Side-chain recognition between a nanobody and a bacterial PIN domain

The target was a bacterial PIN domain-containing protein, with the sequence: MKYLLDTCVISEVIKPRADKNVISWVKNQNEESLYLSVLTFGEIEKGIEKSPDEARKRKLQLWVEEDLKKRFEGRIIPPLPAMESEREGW

The starting design was a 116-residue nanobody: QVQLQESGGGLVQPGGSLRLSCAASGDVDNIYSLGWYRQSPGKQRELVATIYSYGGTRHVYSVKGRFTISRENAKNAWYLQMNSLKPEDTGVYYCHARDYDLDSSWGQGTQVTVSS

This is the structural model for those sequences.
Amino acid sequence: MKYLLDTCVISEVIKPRADKNVISWVKNQNEESLYLSVLTFGEIEKGIEKSPDEARKRKLQLWVEEDLKKRFEGRIIPPLPAMESEREGW
Amino acid sequence: QVQLQESGGGLVQPGGSLRLSCAASGDVDNIYSLGWYRQSPGKQRELVATIYSYGGTRHVYSVKGRFTISRENAKNAWYLQMNSLKPEDTGVYYCHARDYDLDSSWGQGTQVTVSS
Repeated sequence: MKYLLDTCVISEVIKPRADKNVISWVKNQNEESLYLSVLTFGEIEKGIEKSPDEARKRKLQLWVEEDLKKRFEGRIIPPLPAMESEREGW
Repeated sequence: QVQLQESGGGLVQPGGSLRLSCAASGDVDNIYSLGWYRQSPGKQRELVATIYSYGGTRHVYSVKGRFTISRENAKNAWYLQMNSLKPEDTGVYYCHARDYDLDSSWGQGTQVTVSS
């Protein structure tokens, strides 16, 4: 079974006191079944740009490049190739 | 801040096994993820496997089924069990920790050589 993770789940797992239900759910999944969309990456990057602390922003950017992107390499679903007015269900 | 020390590297024949250890000291409860990386001669350092504080693990395709990352829950130690070793697994293996403040710490590396 494949699961498309949203920004909330990704943000939660990096917290030191994450929601136990979220952590338990993620822990019980096969890592190979977890996917991200390019849109979710955009949301994460947008959230990082809003960080008021430049030092923390830089650390989050490095985390995205060195951890998150590598973790999901090969498991990132691209946006639909059609015009933006076309939306296809999956 | 976390300090990391690798051990367990060495020379082994193809098909053999090694177990690498990464001992951590300092603020180890603040570790978000611990990964094993390797650097082969003439190549860039590459991720091999990661274990997250919530228990999830990830192995790159080239080592899946042969390598296993694990943590000793009662200890500040992490392991990489390497089975069915191949000459292309030769390199310096580093452990890397990223904490919840997103700071990185690296060990000094341990040499693994797979040769007949």

Residues are numbered sequentially along each chain, not by an antibody scheme. All structures and binding outcomes here are computed predictions, with no affinity measurement behind them.

The nanobody lay against a largely helical surface. Its CDR1 touched the target's Ile14, while CDR2 reached Val13, Ile23, Val26 and the region around Arg71. CDR3 covered target residues Ile14 to Pro16, Leu60 and Trp63, and formed salt bridges with Lys59 and Glu66. Each design was built on, and compared with, the best so far, called the reference.

(1) The first design had serine in place of Arg58, which had contacted the target's Glu31, Lys70 and Arg71, and valine in place of Leu102, which had rested on its Ile14, Lys59, Leu60 and Trp63. The predicted binding verdict was unfavorable. No reliable pose emerged, and neither shortened side chain could be blamed individually.

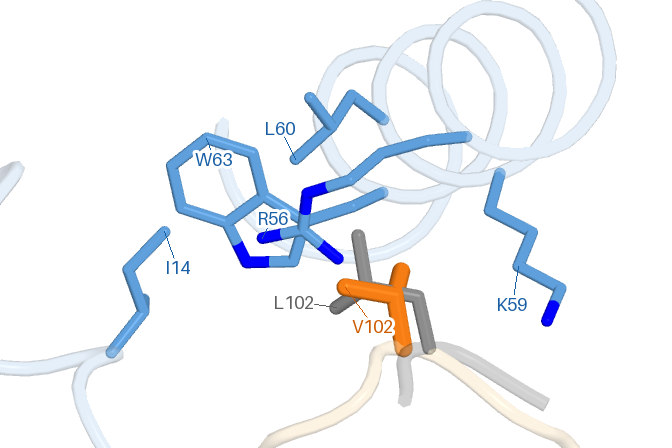
Valine in place of Leu102 near target Ile14, Leu60 and Trp63, with the old side chain gray, the new one orange and target residues blue. Only one of the repeated predictions is pictured each time, with dashes for its possible hydrogen bonds; the text follows the consensus of the predictions, so the two can differ.

(2) Leucine in place of Tyr32 was combined with histidine in place of Tyr100. Both tyrosines had touched the target's Ile14, and Tyr100 also its Lys15 and Pro16. The pair was likely an improvement in modelled binding and became the reference. Both new residues kept those contacts, and His100 added hydrogen bonds to the backbone of Ile14 and Lys15. These may have helped, although the substitutions were not separated here.

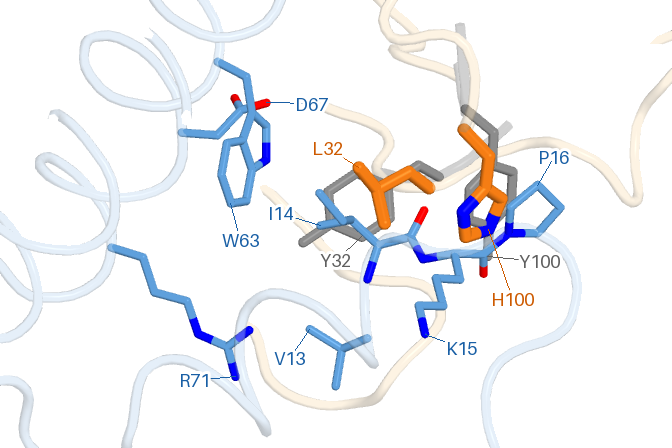
Leucine in place of Tyr32 and histidine in place of Tyr100, with target Ile14, Lys15 and Pro16.

(3) Tyrosine in place of Gly56 enlarged a residue that had only grazed the target's Glu31 and Arg71. It made predicted binding weaker. The ring lay against both, but the binder's Tyr52 and Gly55 lost their contacts with Arg71, suggesting that the bulk displaced CDR2.

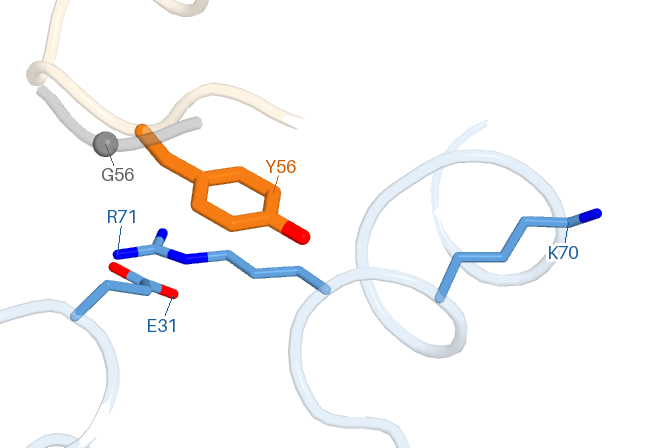
Tyrosine in place of Gly56, with target Glu31 and Arg71.

(4) The next design had isoleucine in place of Tyr52, which had leaned on the target's Arg71. Computed binding showed a loss relative to the reference. Isoleucine still reached Arg71, but backbone hydrogen bonds from the binder's Ser53 and Gly55 disappeared. The flat ring may have seated the loop better than a branched chain.

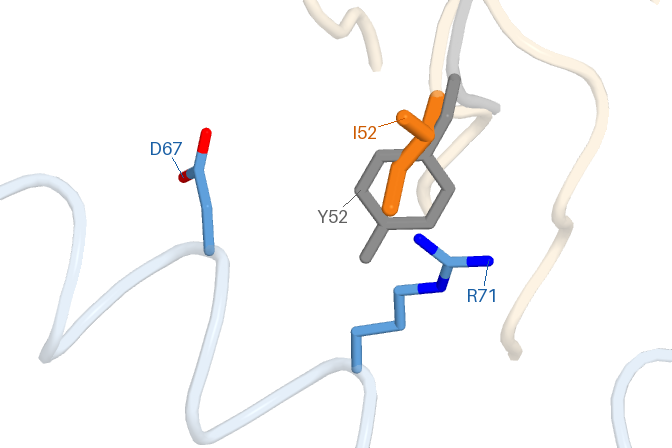
Isoleucine in place of Tyr52, with target Asp67 and Arg71.

(5) Tyrosine in place of Arg58 removed a side chain that had contacted the target's Lys70 and Arg71 and paired with its Glu73. The predicted verdict was favorable, and this design became the reference. Tyr58 packed against all three and hydrogen-bonded to Glu73, while the binder's Tyr52 gained contacts with target Asp67. A neutral ring with a hydroxyl probably suited this mixture of charges.

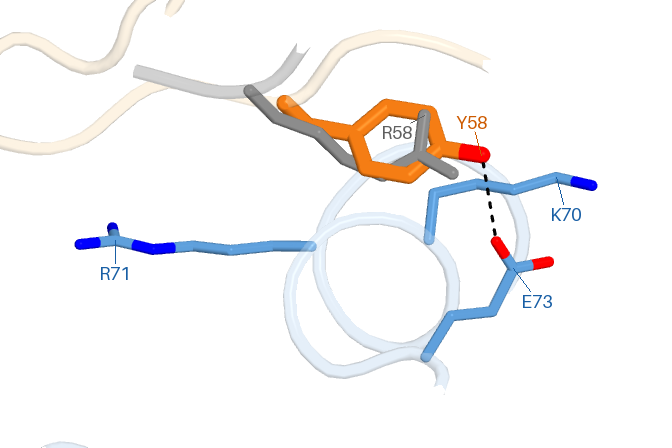
Tyrosine in place of Arg58, with target Lys70, Arg71 and Glu73.

(6) Glutamate in place of Tyr58 put an acid against the same three target residues. It was likely a major setback for modelled binding. Glu58 formed a salt bridge with the target's Arg75 but lost Glu73. Removal of the ring and repulsion between the two acids plausibly outweighed the new ion pair.

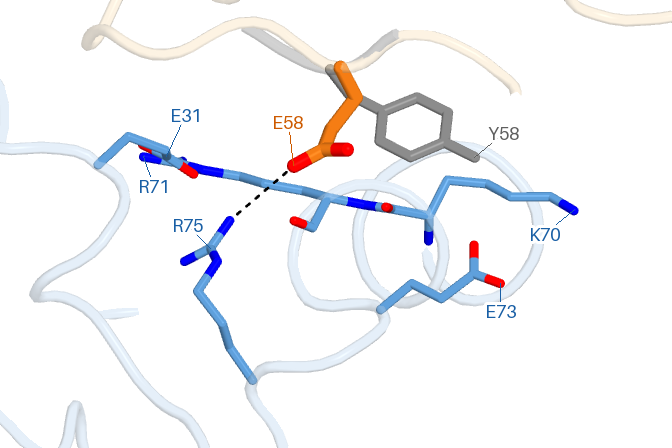
Glutamate in place of Tyr58, with target Lys70, Arg71, Glu73 and Arg75.

(7) Phenylalanine in place of Leu32, which had touched the target's Ile14, accompanied glycine in place of Leu102, which had covered its Lys59, Leu60 and Trp63. Together they made predicted binding much weaker, and the pose was uncertain. Stripping the side chain from position 102 was a plausible cause, but was not tested alone.

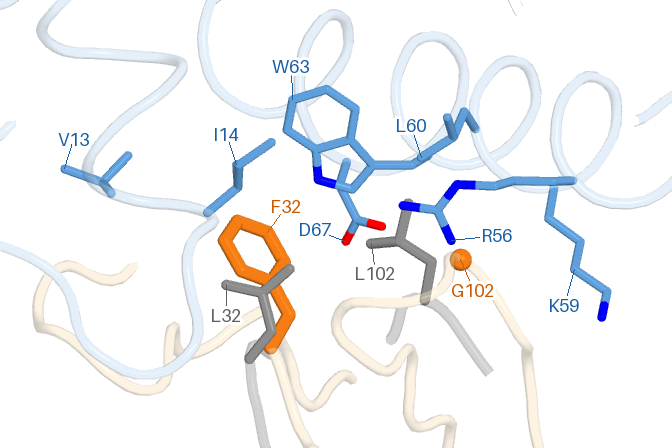
Phenylalanine in place of Leu32 and glycine in place of Leu102, with target Ile14, Leu60 and Trp63.

(8) This design had tryptophan in place of Tyr58, the partner of the target's Glu73, and aspartate in place of Leu102, beside its Leu60 and Trp63. Computed binding fell far below the reference, with no dependable pose. A charge on a hydrophobic patch or an oversized ring could each have been responsible.

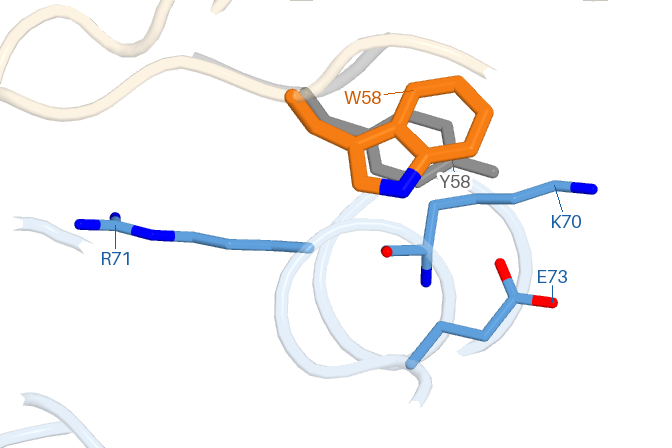
Tryptophan in place of Tyr58, with target Lys70, Arg71 and Glu73.

(9) Asparagine in place of Asp101 neutralized a residue at the fringe of the target's Arg56 and Lys59. The predicted binding verdict was neutral, and the reference stayed. The contacts remained marginal, so this charge apparently mattered little.

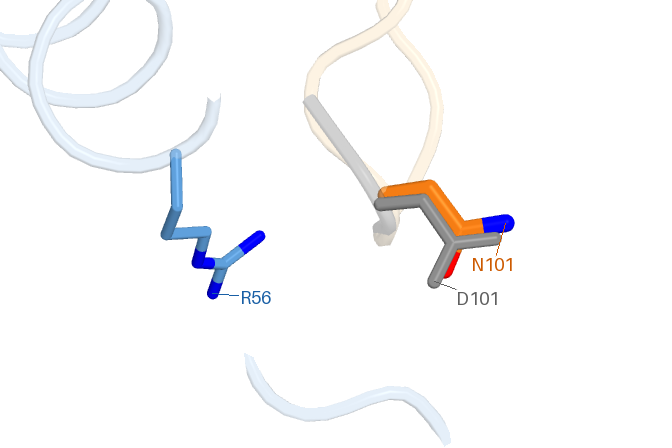
Asparagine in place of Asp101, with target Arg56.

(10) Tyrosine in place of His100 restored the original residue where histidine had bonded to the backbone of the target's Ile14 and Lys15. It was likely a setback for modelled binding. Tyrosine kept the packing but made neither hydrogen bond, supporting a contribution from histidine in the second design.

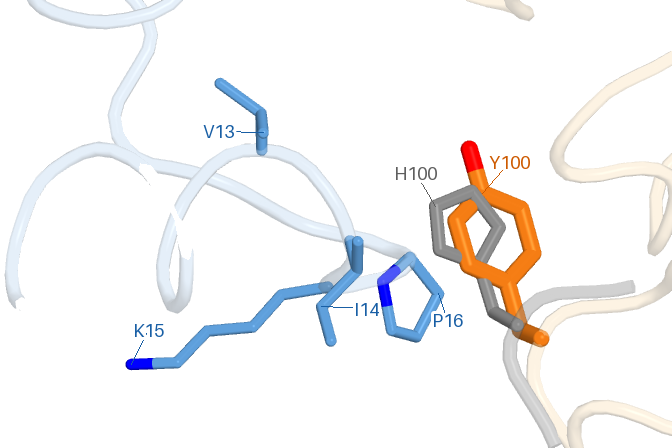
Tyrosine in place of His100, with target Ile14, Lys15 and Pro16.

(11) Aspartate in place of Tyr54, which had rested on the target's Val13 and Ile23, came with arginine in place of Tyr58, beside its Lys70, Arg71 and Glu73. The pair made predicted binding weaker. Asp54 and Arg58 formed salt bridges with Arg71 and Glu73 respectively, but two backbone hydrogen bonds from CDR2 were lost. Arginine had already trailed tyrosine at 58, so the aspartate's effect remained unclear.

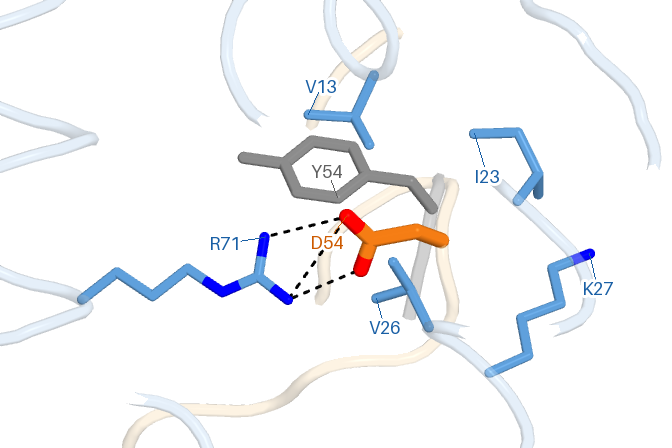
Aspartate in place of Tyr54, with target Val13, Ile23, Val26 and Arg71.

(12) Methionine in place of His100 changed the residue facing the target's Ile14, Lys15 and Pro16. Computed binding showed a loss against the reference. Methionine merely brushed this segment and formed no hydrogen bonds to it, again suggesting a need for a compact polar ring.

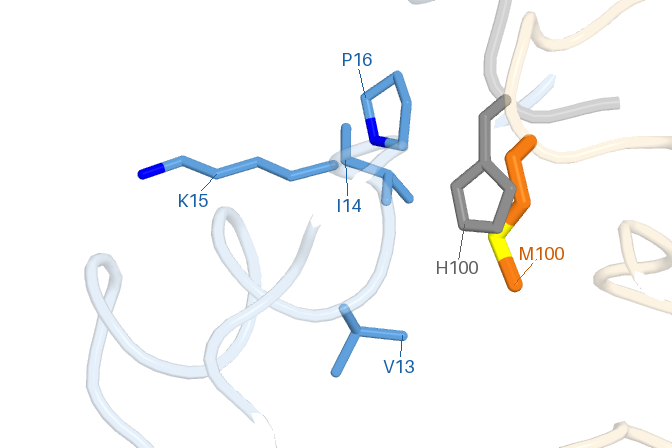
Methionine in place of His100, with target Ile14, Lys15 and Pro16.

(13) Asparagine in place of Leu32 introduced an amide where leucine had met the target's Ile14. The predicted verdict was unfavorable. Asn32 made only glancing contact, probably because a small polar group was a poor partner for that aliphatic side chain.

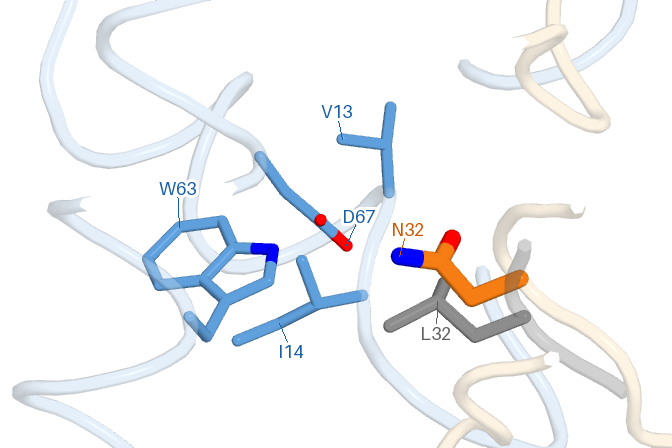
Asparagine in place of Leu32, with target Val13, Ile14 and Trp63.

(14) Phenylalanine in place of Leu102 enlarged the residue lying on the target's Lys59, Leu60 and Trp63. It was likely an improvement in modelled binding and became the reference. The ring kept those contacts and also reached Ile14 and Arg56, apparently filling the nonpolar patch more completely.

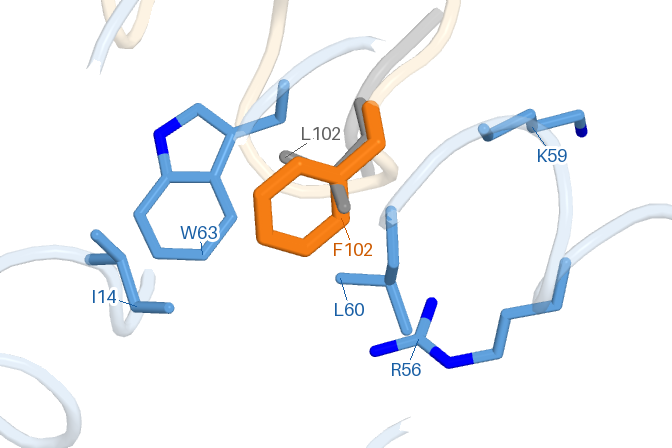
Phenylalanine in place of Leu102, with target Ile14, Arg56, Lys59, Leu60 and Trp63.

(15) Tryptophan in place of Tyr54, which had touched the target's Val13, was paired with asparagine in place of Asp101, loosely adjoining its Arg56 and Lys59. They made predicted binding weaker. Trp54 gained target Val26 and Arg71, but the binder's Gly55 lost its hydrogen bond to Arg71. Since asparagine alone had been neutral, tryptophan was the likelier cause.

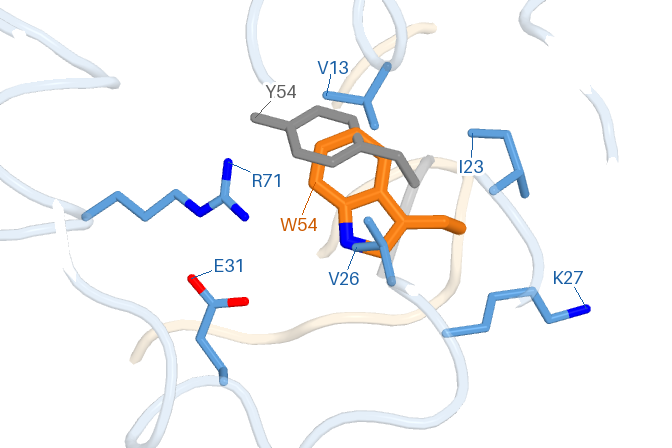
Tryptophan in place of Tyr54, with target Val13, Val26 and Arg71.

(16) Tyrosine in place of Phe102 added a hydroxyl to the ring spanning the target's Ile14, Arg56, Lys59, Leu60 and Trp63. Computed binding fell below the reference. The ring lost Ile14 and Arg56, and the binder's His100 lost its bond to target Lys15. The hydroxyl seemed to fit poorly and to shift CDR3.

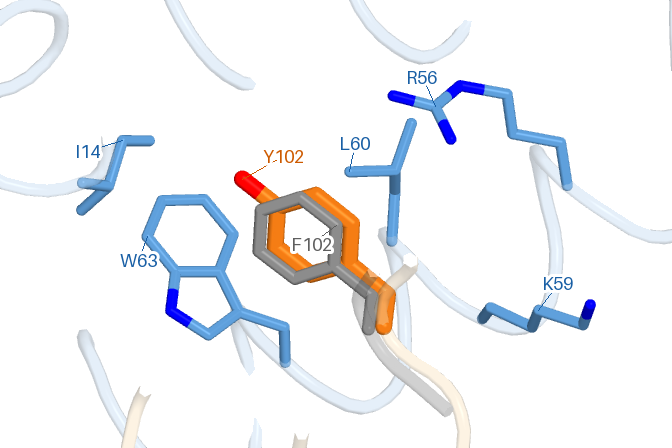
Tyrosine in place of Phe102, with target Ile14, Arg56, Leu60 and Trp63.

(17) Phenylalanine in place of Arg98 removed a residue that had lain on the target's Trp63 and formed salt bridges with its Glu66 and Asp67. The predicted verdict was strongly unfavorable. The ring packed against all three and Leu62, but this apparently could not replace a positive charge facing two acids.

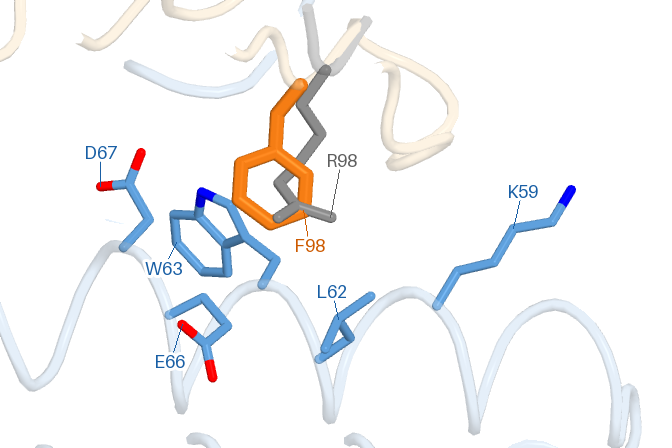
Phenylalanine in place of Arg98, with target Leu62, Trp63, Glu66 and Asp67.

(18) Serine in place of Gly56 added a small side chain near the target's Glu31 and Arg71. For modelled binding it was likely a wash, and the reference stayed. Serine itself made little contact, and gains and losses among neighboring residues seemed to cancel.

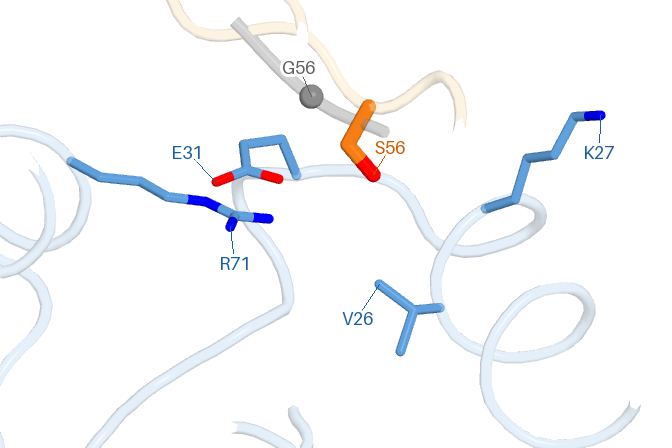
Serine in place of Gly56, with target Val26, Lys27, Glu31 and Arg71.

(19) Lysine in place of Gly56, near the target's Glu31 and Arg71, was combined with tyrosine in place of Phe102, on the patch around its Trp63. They made predicted binding much weaker. Lys56 reached target Val26, Lys27, Gln29 and Glu31, but the binder's Gly55 and Tyr58 lost hydrogen bonds, and Tyr102 again lost target Ile14. The drop exceeded that for tyrosine alone, suggesting a further cost from bulk at 56.

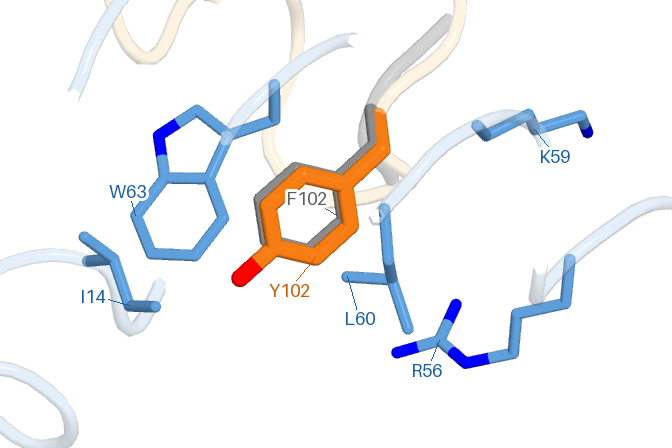
Tyrosine in place of Phe102, with target Ile14, Arg56, Lys59, Leu60 and Trp63.

The best design overall was the fourteenth, which carried Leu32, Tyr58, His100 and Phe102. It had a confidently modelled interface and was predicted to bind far better than the start. Its sequence was: QVQLQESGGGLVQPGGSLRLSCAASGDVDNILSLGWYRQSPGKQRELVATIYSYGGTYHVYSVKGRFTISRENAKNAWYLQMNSLKPEDTGVYYCHARDHDFDSSWGQGTQVTVSS

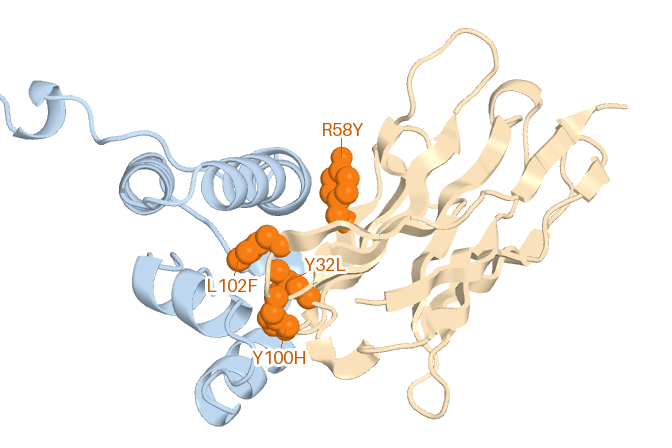
The final complex, with the target pale blue, the binder pale orange and the side chains that differ from the start as orange spheres.

The predictions favored four anchors on the binder. Position 102 needed a large, purely hydrophobic ring for the target's Ile14, Leu60 and Trp63. Position 100 did best with histidine, which bonded to the target backbone at Ile14 and Lys15. Arginine at 98 matched the target's Glu66 and Asp67, and tyrosine at 58 combined packing on its Lys70 and Arg71 with a hydrogen bond to Glu73. Around these, the predictions supported leucine at 32, tyrosines at 52 and 54, and glycine or serine at 56, while 101 accepted aspartate or asparagine. They argued against bulk at 56, an acid at 58, a hydroxyl on the ring at 102, and any trade of existing hydrogen bonds or the Arg98 salt bridges for extra packing.